# Side-chain replacements in a minibinder against 4a-hydroxytetrahydrobiopterin dehydratase

The target is a bacterial 4a-hydroxytetrahydrobiopterin dehydratase.

Target sequence: MTDEQITEQLSQLPGWQREKDAITKTFRFSTYMDGIRFVQQVAEQAEKLNHHPDLHIGYCVVTVSSTTHDSGGITYKDFTLARQIETRKRLMTGTDGESLTPSNWGQSPWSK

Starting binder sequence: MSWAEQIREILQFFERLFEGGDVEEILRRADRLGPVTVRLPSGITVTFMPYDERRRRAYASVTVVDDNGNPNRVEFDFPIPRRRRRR

In silico complex, binder last:
């Protein structure tokens, strides 16, 4: 992809940034387990597309970074993955205002 | 083993590790002895790194390989206070 094509695609994906040869976004969550559930959704979408990102999993944050190794840079495959991740995230949080934040707190593995 | 299955195994490993309370001891060992590697049943390796004062965090790194042989990095940050590491 050209630099102009990359810029155009990024303009349509709020929060995604170019970092050299990858596109990257950090997702924040109100609980650790919400972040873990998100990683599971990312894994499912990456498997369906046969295109897999790098992941950084912190406490209540997940950073997704995608590049196309075979092409040595950013391709439309990276943007397709990003769009699917955004779609799945909306479905995780968009069912009639229901939240992945537990009204029943107590599932944090870090509370010890 | 698929990429997604590898991710699930890694997530399960960390959940059990934190539930059992062993993470602090492993991180103390890494800080004292240098990187500490744990091998999962599938053959995946998890490397616990010494606490990095400049990054102000403890972390572990795992490389996962997709069906095309491309490596992907999965890193975990641990919200462990620095005071626990100075005992």
């Amino acid at each position: 992809m050209t630099d102009e094509q990359i810029t155009e695609q990024l303009s349509q994906l709020p929060g995604w940034q170019r970092e050299k040869d990858a596109i990257t976004k950090t997702f924040r969550f109100s609980t650790y387990m919400d972040g873990i559930r998100f990683v599971q959704q990312v894994a499912e979408q990456a498997e369906k597309l046969n295109h897999h990102p790098d992941l950084h999993i912190g406490y209540c944050v997940v950073t997704v970074s995608s590049t196309t190794h075979d092409s040595g840079g950013i391709t439309y495959k990276d943007f397709t993955l990003a769009r699917q991740i955004e779609t799945r995230k909306r479905l995780m949080t968009g069912t009639d205002g229901e939240s992945l934040t537990p009204s029943n707190w107590g599932q944090s593995p870090w509370s010890k | 083993m698929s990429w997604a299955e590898q991710i699930r195994e890694i997530l399960q490993f960390f959940e059990r590790l934190f539930e059992g309370g062993d993470v602090e001891e492993i991180l103390r060992r890494a800080d004292r002895l240098g990187p500490v590697t744990v091998r999962l049943p599938s053959g995946i390796t998890v490397t616990f790194m010494p606490y990095d004062e400049r990054r102000r965090r403890a972390y572990a790194s795992v490389t996962v390989v997709d069906d095309n042989g491309n490596p992907n990095r999965v890193e975990f940050d641990f919200p462990i206070p620095r005071r626990r590491r100075r005992r």

All structures and binding effects described here are predicted by computation rather than measured.

## E15M and E75V

In the starting design, which serves as the first lead, Glu15 has no stable target contact, while Glu75 pairs its backbone with target Leu55 and Ile57 and hydrogen-bonds to target His56. The mutant is computed to be neutral. Val75 keeps the pairing and still rests against His56, suggesting that the side-chain hydrogen bond is dispensable. Met15 finds no partner.

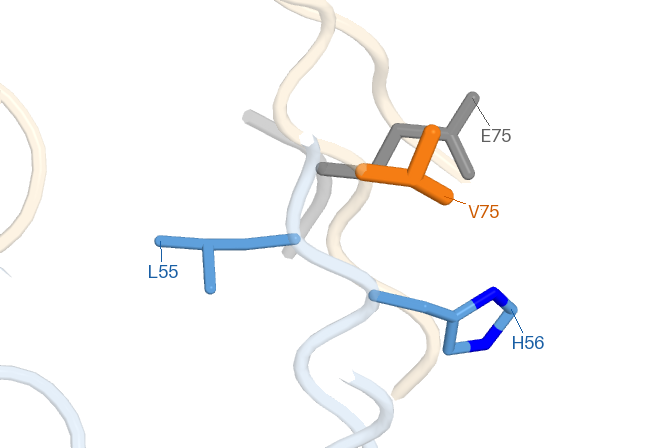
E75V beside target Leu55 and His56, with the old side chain gray, the new one orange and target residues blue. Only one of the repeated predictions is pictured each time, with dashes for its possible hydrogen bonds; only those that persist from model to model count as bonds in the text.

## N68Y and D77L

Binder loop residue Asn68 grazes target Asn50, and Asp77, on the fourth strand, hydrogen-bonds to target His56. Replacing both makes no appreciable computed difference. Tyr68 packs against Asn50 and hydrogen-bonds to it, whereas Leu77 retains only the backbone pairing with target Ile57. The gain and loss may offset each other.

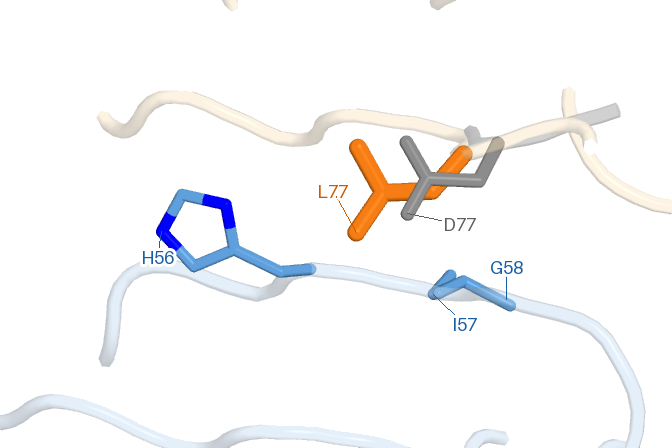
D77L with target His56, Ile57 and Gly58.

## R57Q and E75V

Binder Arg57 lies just within reach of target His56, which binder Glu75 contacts directly. The computed effect is neutral. Gln57 has no lasting contact, and Val75 again preserves the strand pairing. Binder Arg55 picks up a hydrogen bond to His56, possibly standing in for the one lost.

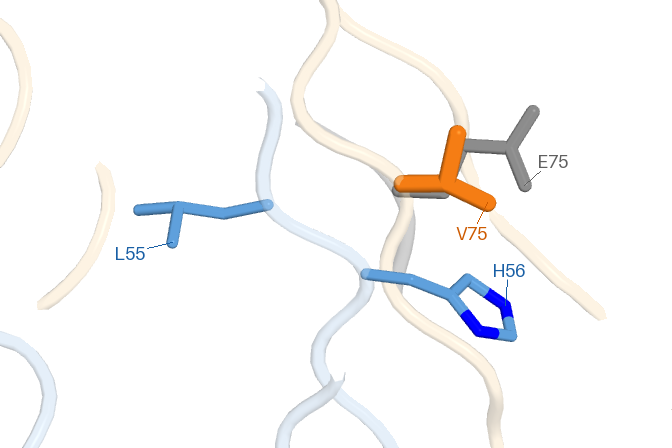
E75V with target Leu55 and His56.

## W3E and N72K

Trp3, on the binder's first helix, sits among target Ala43, Ala46, His52, Pro53 and Leu55. Binder Asn72 hydrogen-bonds to the backbone of His52 and Pro53. This mutant is computed to be strongly unfavorable, and no reliable bound arrangement emerges. Putting a carboxylate in a largely nonpolar pocket is a plausible cause, although Lys72 may contribute.

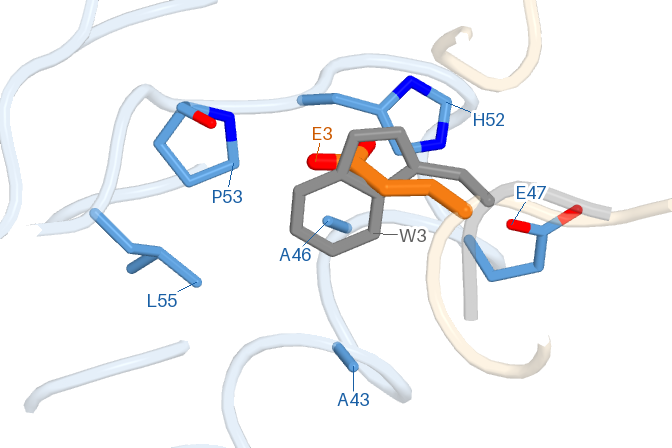
W3E overlaid on the earlier design's pose, among target Ala43, Ala46, His52, Pro53 and Leu55.

## D77W

Binder Asp77 contacts target His56 and pairs its backbone with target Ile57. Tryptophan is computed to be neutral here, so the starting design remains the current lead. Trp77 keeps a hydrogen bond to His56 and adds packing against Ile57. The site apparently accommodates bulk without rewarding it.

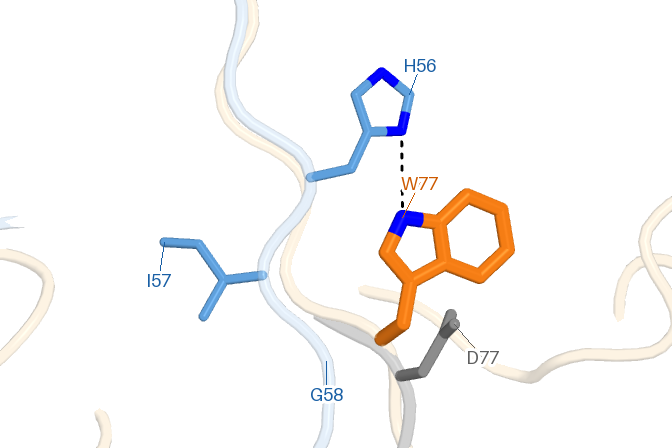
D77W with target His56, Ile57 and Gly58.

## N72Y

Asn72, on the binder's fourth strand, lies against target His52 and Pro53 and bonds to their backbone. The replacement is computed to be favorable, and this mutant becomes the current lead. Tyr72 gives up those hydrogen bonds but extends its packing to target His69, while binder Phe78 meets target Trp110. The added packing may also outweigh the hydrogen bonds lost from binder Asp66 to target His52 and from binder Glu75 to target His56.

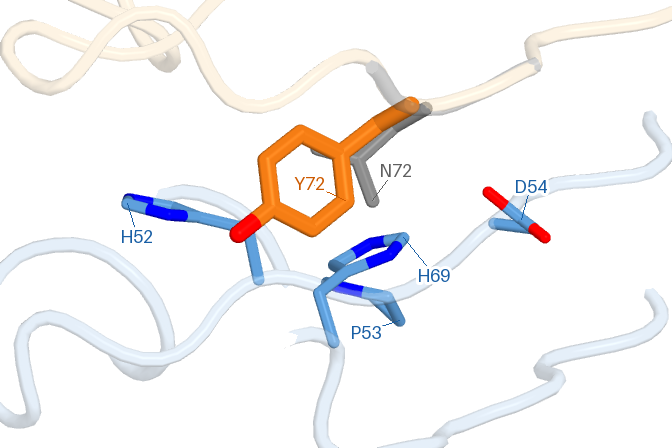
N72Y with target His52, Pro53, Asp54 and His69.

## L11V and E19L

In the current lead, first-helix residue Leu11 contacts target Ile36 and Trp105, and Glu19 skims target Gln107 and Pro109. The pair is computed to be unfavorable. Val11 reaches only Ile36, Leu19 has no stable partner, and binder Val74 loses target Leu55. Valine may be too short for this nonpolar surface, though its effect is not isolated.

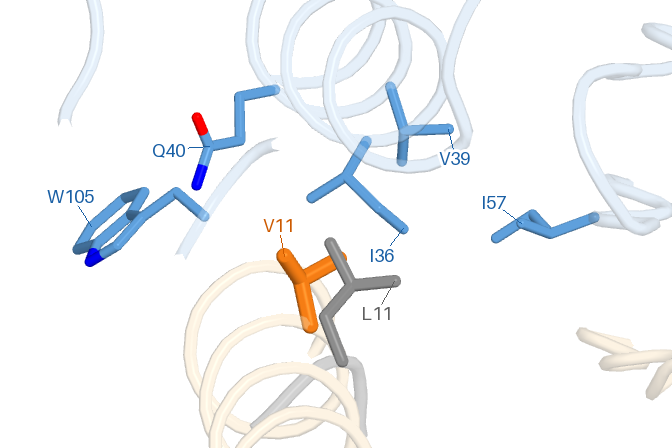
L11V with target Ile36, Val39 and Trp105.

## E15D

Binder Glu15 now rests against target Trp105. Shortening it by one methylene is computed to be neutral, and the lead is unchanged. Asp15 leaves Trp105 and only brushes target Pro109, which suggests that the glutamate contact contributes little.

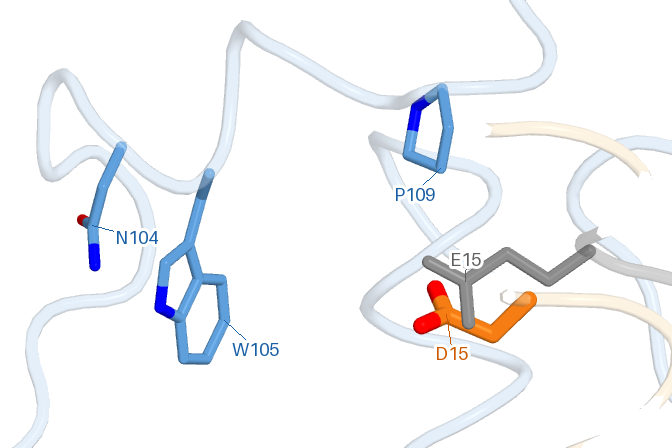
E15D with target Asn104, Trp105 and Pro109.

## F18L and Y72S

Binder Phe18 packs against target Pro109 and Trp110, while binder Tyr72 covers target His52, Pro53 and His69. Removing both rings is computed to be neutral and is not carried forward. Leu18 merely grazes target Tyr32, but Ser72 bonds to the Pro53 backbone, and binder Asp66 and Glu75 recover their hydrogen bonds to target histidines. These polar gains may compensate for the lost packing.

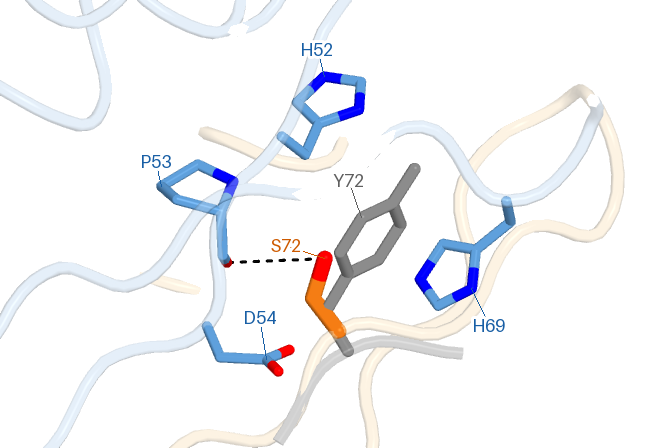
Y72S with target His52, Pro53, Asp54 and His69.

## Y72T and F78L

Binder Tyr72 spans target His52, Pro53 and His69, and binder loop residue Phe78 leans on target Trp110. The mutant is computed to be strongly favorable and becomes the current lead. Thr72 keeps His52 and Pro53, while Leu78 scarcely reaches Trp110. Binder Asp66 and Asn68 gain hydrogen bonds to target His52 and Asn50, respectively, and binder Phe18 gains target Trp105. The smaller side chains may let their neighbors settle closer, but this comparison cannot divide the credit.

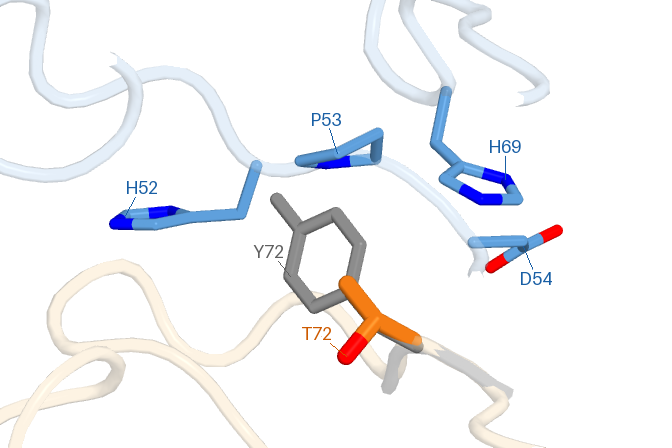
Y72T with target His52, Pro53, Asp54 and His69.

## D22E

Asp22, on the binder's second helix, has no persistent target contact. Glutamate is computed to be neutral and is not retained. It likewise stays clear of the target and conserves the charge. The hydrogen bond from binder Asn68 to target Asn50 disappears without evident cost.

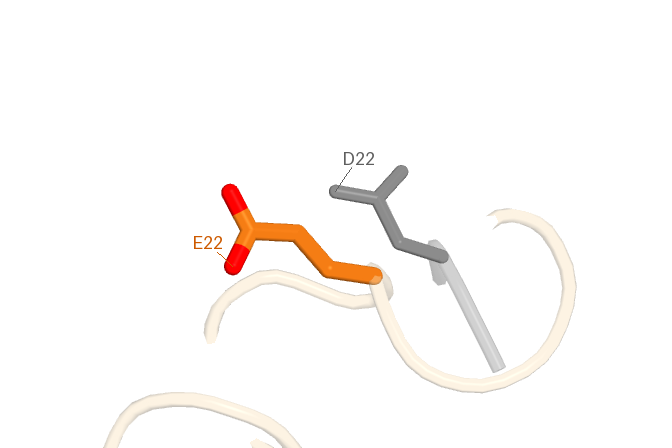
D22E, with no target residue near enough to draw.

## T72Y

Binder Thr72 sits against target His52 and Pro53. Restoring tyrosine, with binder Leu78 in place, is computed to be unfavorable. Tyr72 regains target His69, but binder Asp66 and Asn68 lose their hydrogen bonds and binder Glu15 leaves target Trp105. This isolates a preference for threonine in this background. Since tyrosine earlier outperforms asparagine, small size alone is insufficient; threonine may offer some nonpolar packing while sparing nearby polar contacts.

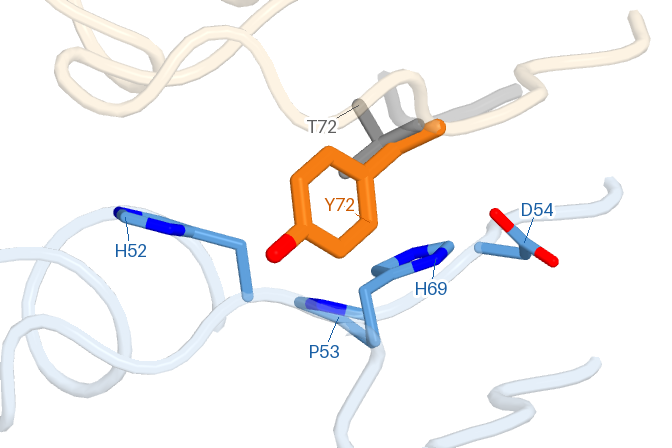
T72Y with target His52, Pro53, Asp54 and His69.

## W3T and E75L

Binder Trp3 fills the pocket between the target helix bearing Ala43 and the segment from His52 to Leu55. Binder Glu75 pairs with the target strand and touches its His56. The computed result is strongly unfavorable, and the binder cannot be placed with confidence. Because position 75 tolerates nonpolar valine in earlier mutants, loss of the large indole ring is the likelier cause.

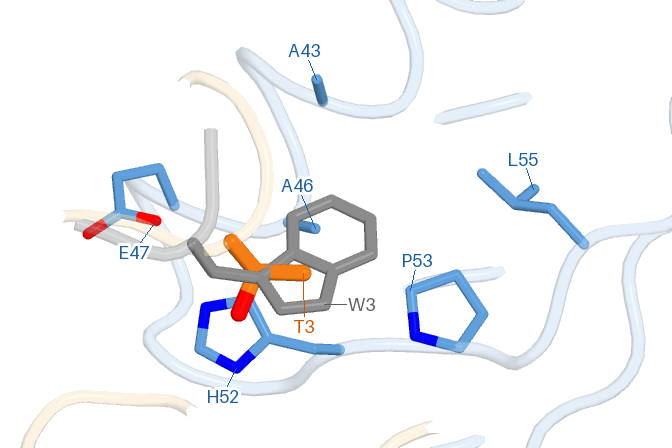
W3T overlaid on the earlier design's pose, among target Ala43, Ala46, His52, Pro53 and Leu55.

## I7Y and D67N

Ile7, on the binder's first helix, contacts target Ala43, and binder Asp67 lies near the similarly charged target Glu47. Together the replacements are computed to be strongly unfavorable, with no dependable model of the complex. Asparagine should relieve the charge repulsion, so suspicion falls on tyrosine, which may be too bulky to fit between the helices.

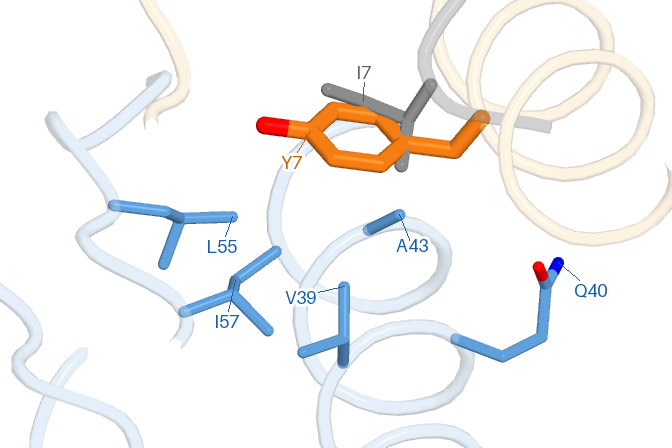
I7Y with target Val39, Gln40, Ala43, Leu55 and Ile57.

## A4G and D77E

Binder Ala4 packs against target Ala43 and Glu47, while binder Asp77 hydrogen-bonds to target His56 and touches target Gly58. This mutant is computed to be unfavorable. Gly4 keeps only a backbone hydrogen bond to Glu47, and Glu77 loses His56. Given the earlier tolerance at position 77, the missing methyl group and glycine's weak helix propensity may matter more.

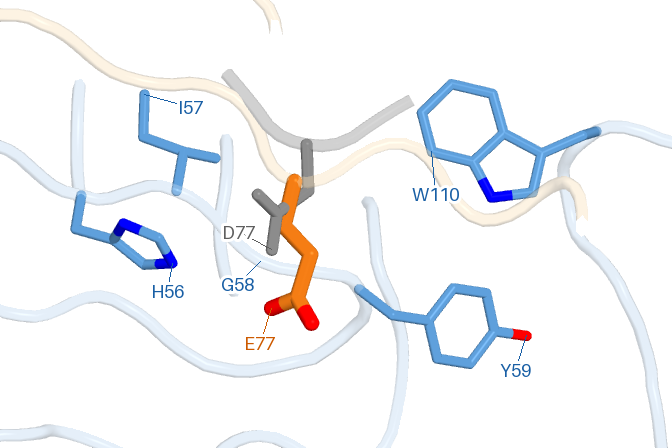
D77E with target His56, Ile57, Gly58, Tyr59 and Trp110.

## L11I and P71R

Binder Leu11 lies against target Ile36 and Val39, and Pro71, on the binder's fourth strand, lightly contacts target His69. A strongly unfavorable effect is computed. Ile11 loses Val39, Arg71 remains marginal, and binder Glu15 and Phe18 both leave target Trp105. As with valine, branching close to the backbone may suit position 11 poorly, although removing proline could also alter the strand's shape.

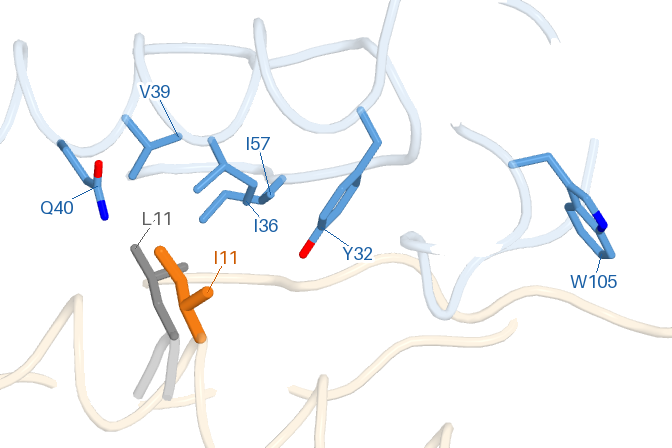
L11I with target Tyr32, Ile36, Val39 and Trp105.

## S2R and P79V

Binder Ser2 grazes target Glu47, and binder Pro79, just beyond the fourth strand, rests on target Trp110. The combination is computed to be unfavorable. Arg2 forms no salt bridge with Glu47, Val79 hardly meets Trp110, and the binder shifts, separating its Trp3 from target Leu55. Proline's rigid ring may help position the binder against Trp110.

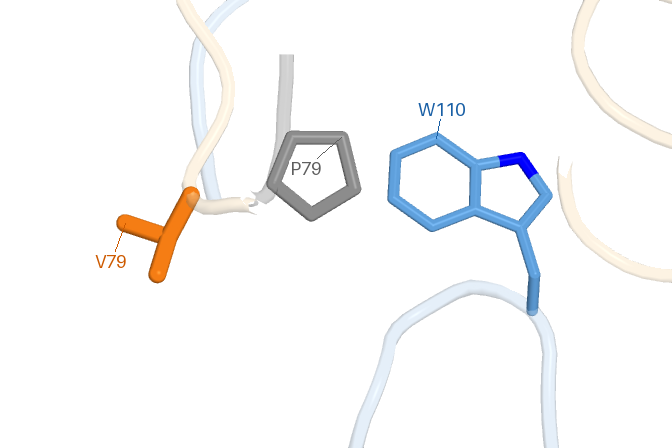
P79V with target Trp110.

## N68H and F76L

Binder Asn68 hydrogen-bonds to target Asn50, while binder Phe76 bridges target Tyr32 and Ile57. These replacements are computed to be unfavorable. His68 keeps the hydrogen bond and adds packing, but Leu76 contacts only Ile57, and binder Phe18 and Arg57 lose contacts with target Trp105 and His56, respectively. The lost aromatic reach at position 76 is the more plausible explanation.

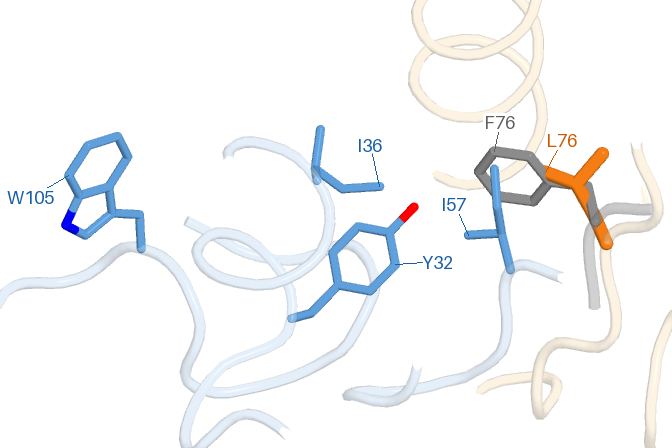
F76L with target Tyr32, Ile36, Ile57 and Trp105.

## T37R and S61I

Thr37 and Ser61, on the binder's first and third strands, make no sustained contact with the target. The mutant is computed to be favorable and becomes the current lead. Neither Arg37 nor Ile61 engages the target, so the contacts do not explain the gain.

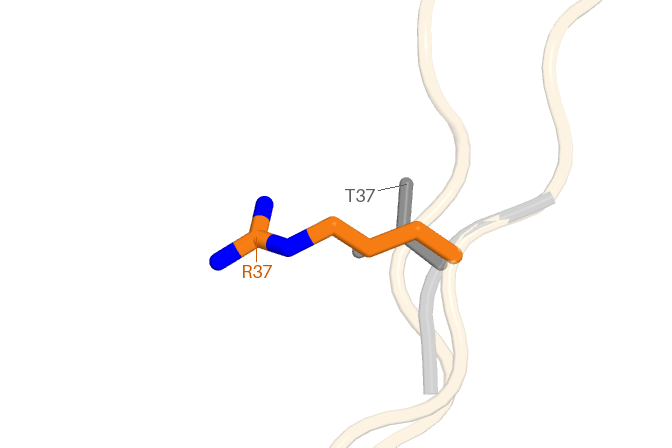
T37R, with no target residue near enough to draw.

## The design carrying T37R, S61I, N72T and F78L

This last lead is the best design overall. It is computed to be far more favorable than the start, and its interface is predicted with confidence.

Final binder sequence: MSWAEQIREILQFFERLFEGGDVEEILRRADRLGPVRVRLPSGITVTFMPYDERRRRAYAIVTVVDDNGNPTRVEFDLPIPRRRRRR

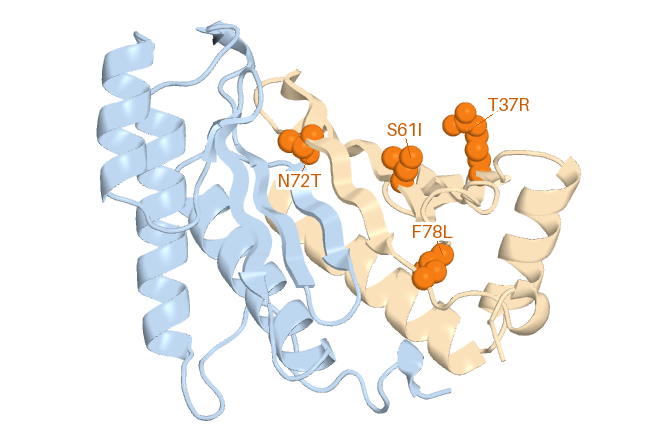
The final complex, with the target pale blue, the binder pale orange and side chains that differ from the start as orange spheres.

## What the predictions favor

The predictions favor a binder that lays a nonpolar helix face against target Ile36, Val39 and Ala43 and pairs a strand with target Leu55 and Ile57. On the binder helix, they point to a large aromatic Trp3, a small Ala4, an aliphatic Ile7 and leucine at position 11. Along and beyond the binder strand, they point to aromatic Phe76 against target Ile57 and Pro79 against target Trp110. All of these preferences are inferred from double mutants. The advantage of compact Thr72 over tyrosine beside target His52 and Pro53 is isolated directly, with binder Leu78 present.

Binder positions 75 and 77 appear to contribute mainly backbone hydrogen bonds and accept several side chains, and position 15 is also permissive. The changes to avoid, on the same predicted evidence, are small or charged residues at binder position 3, glycine at 4, a bulky ring at 7, beta-branched residues at 11, and removal of the rings at 76, 79 and possibly 71.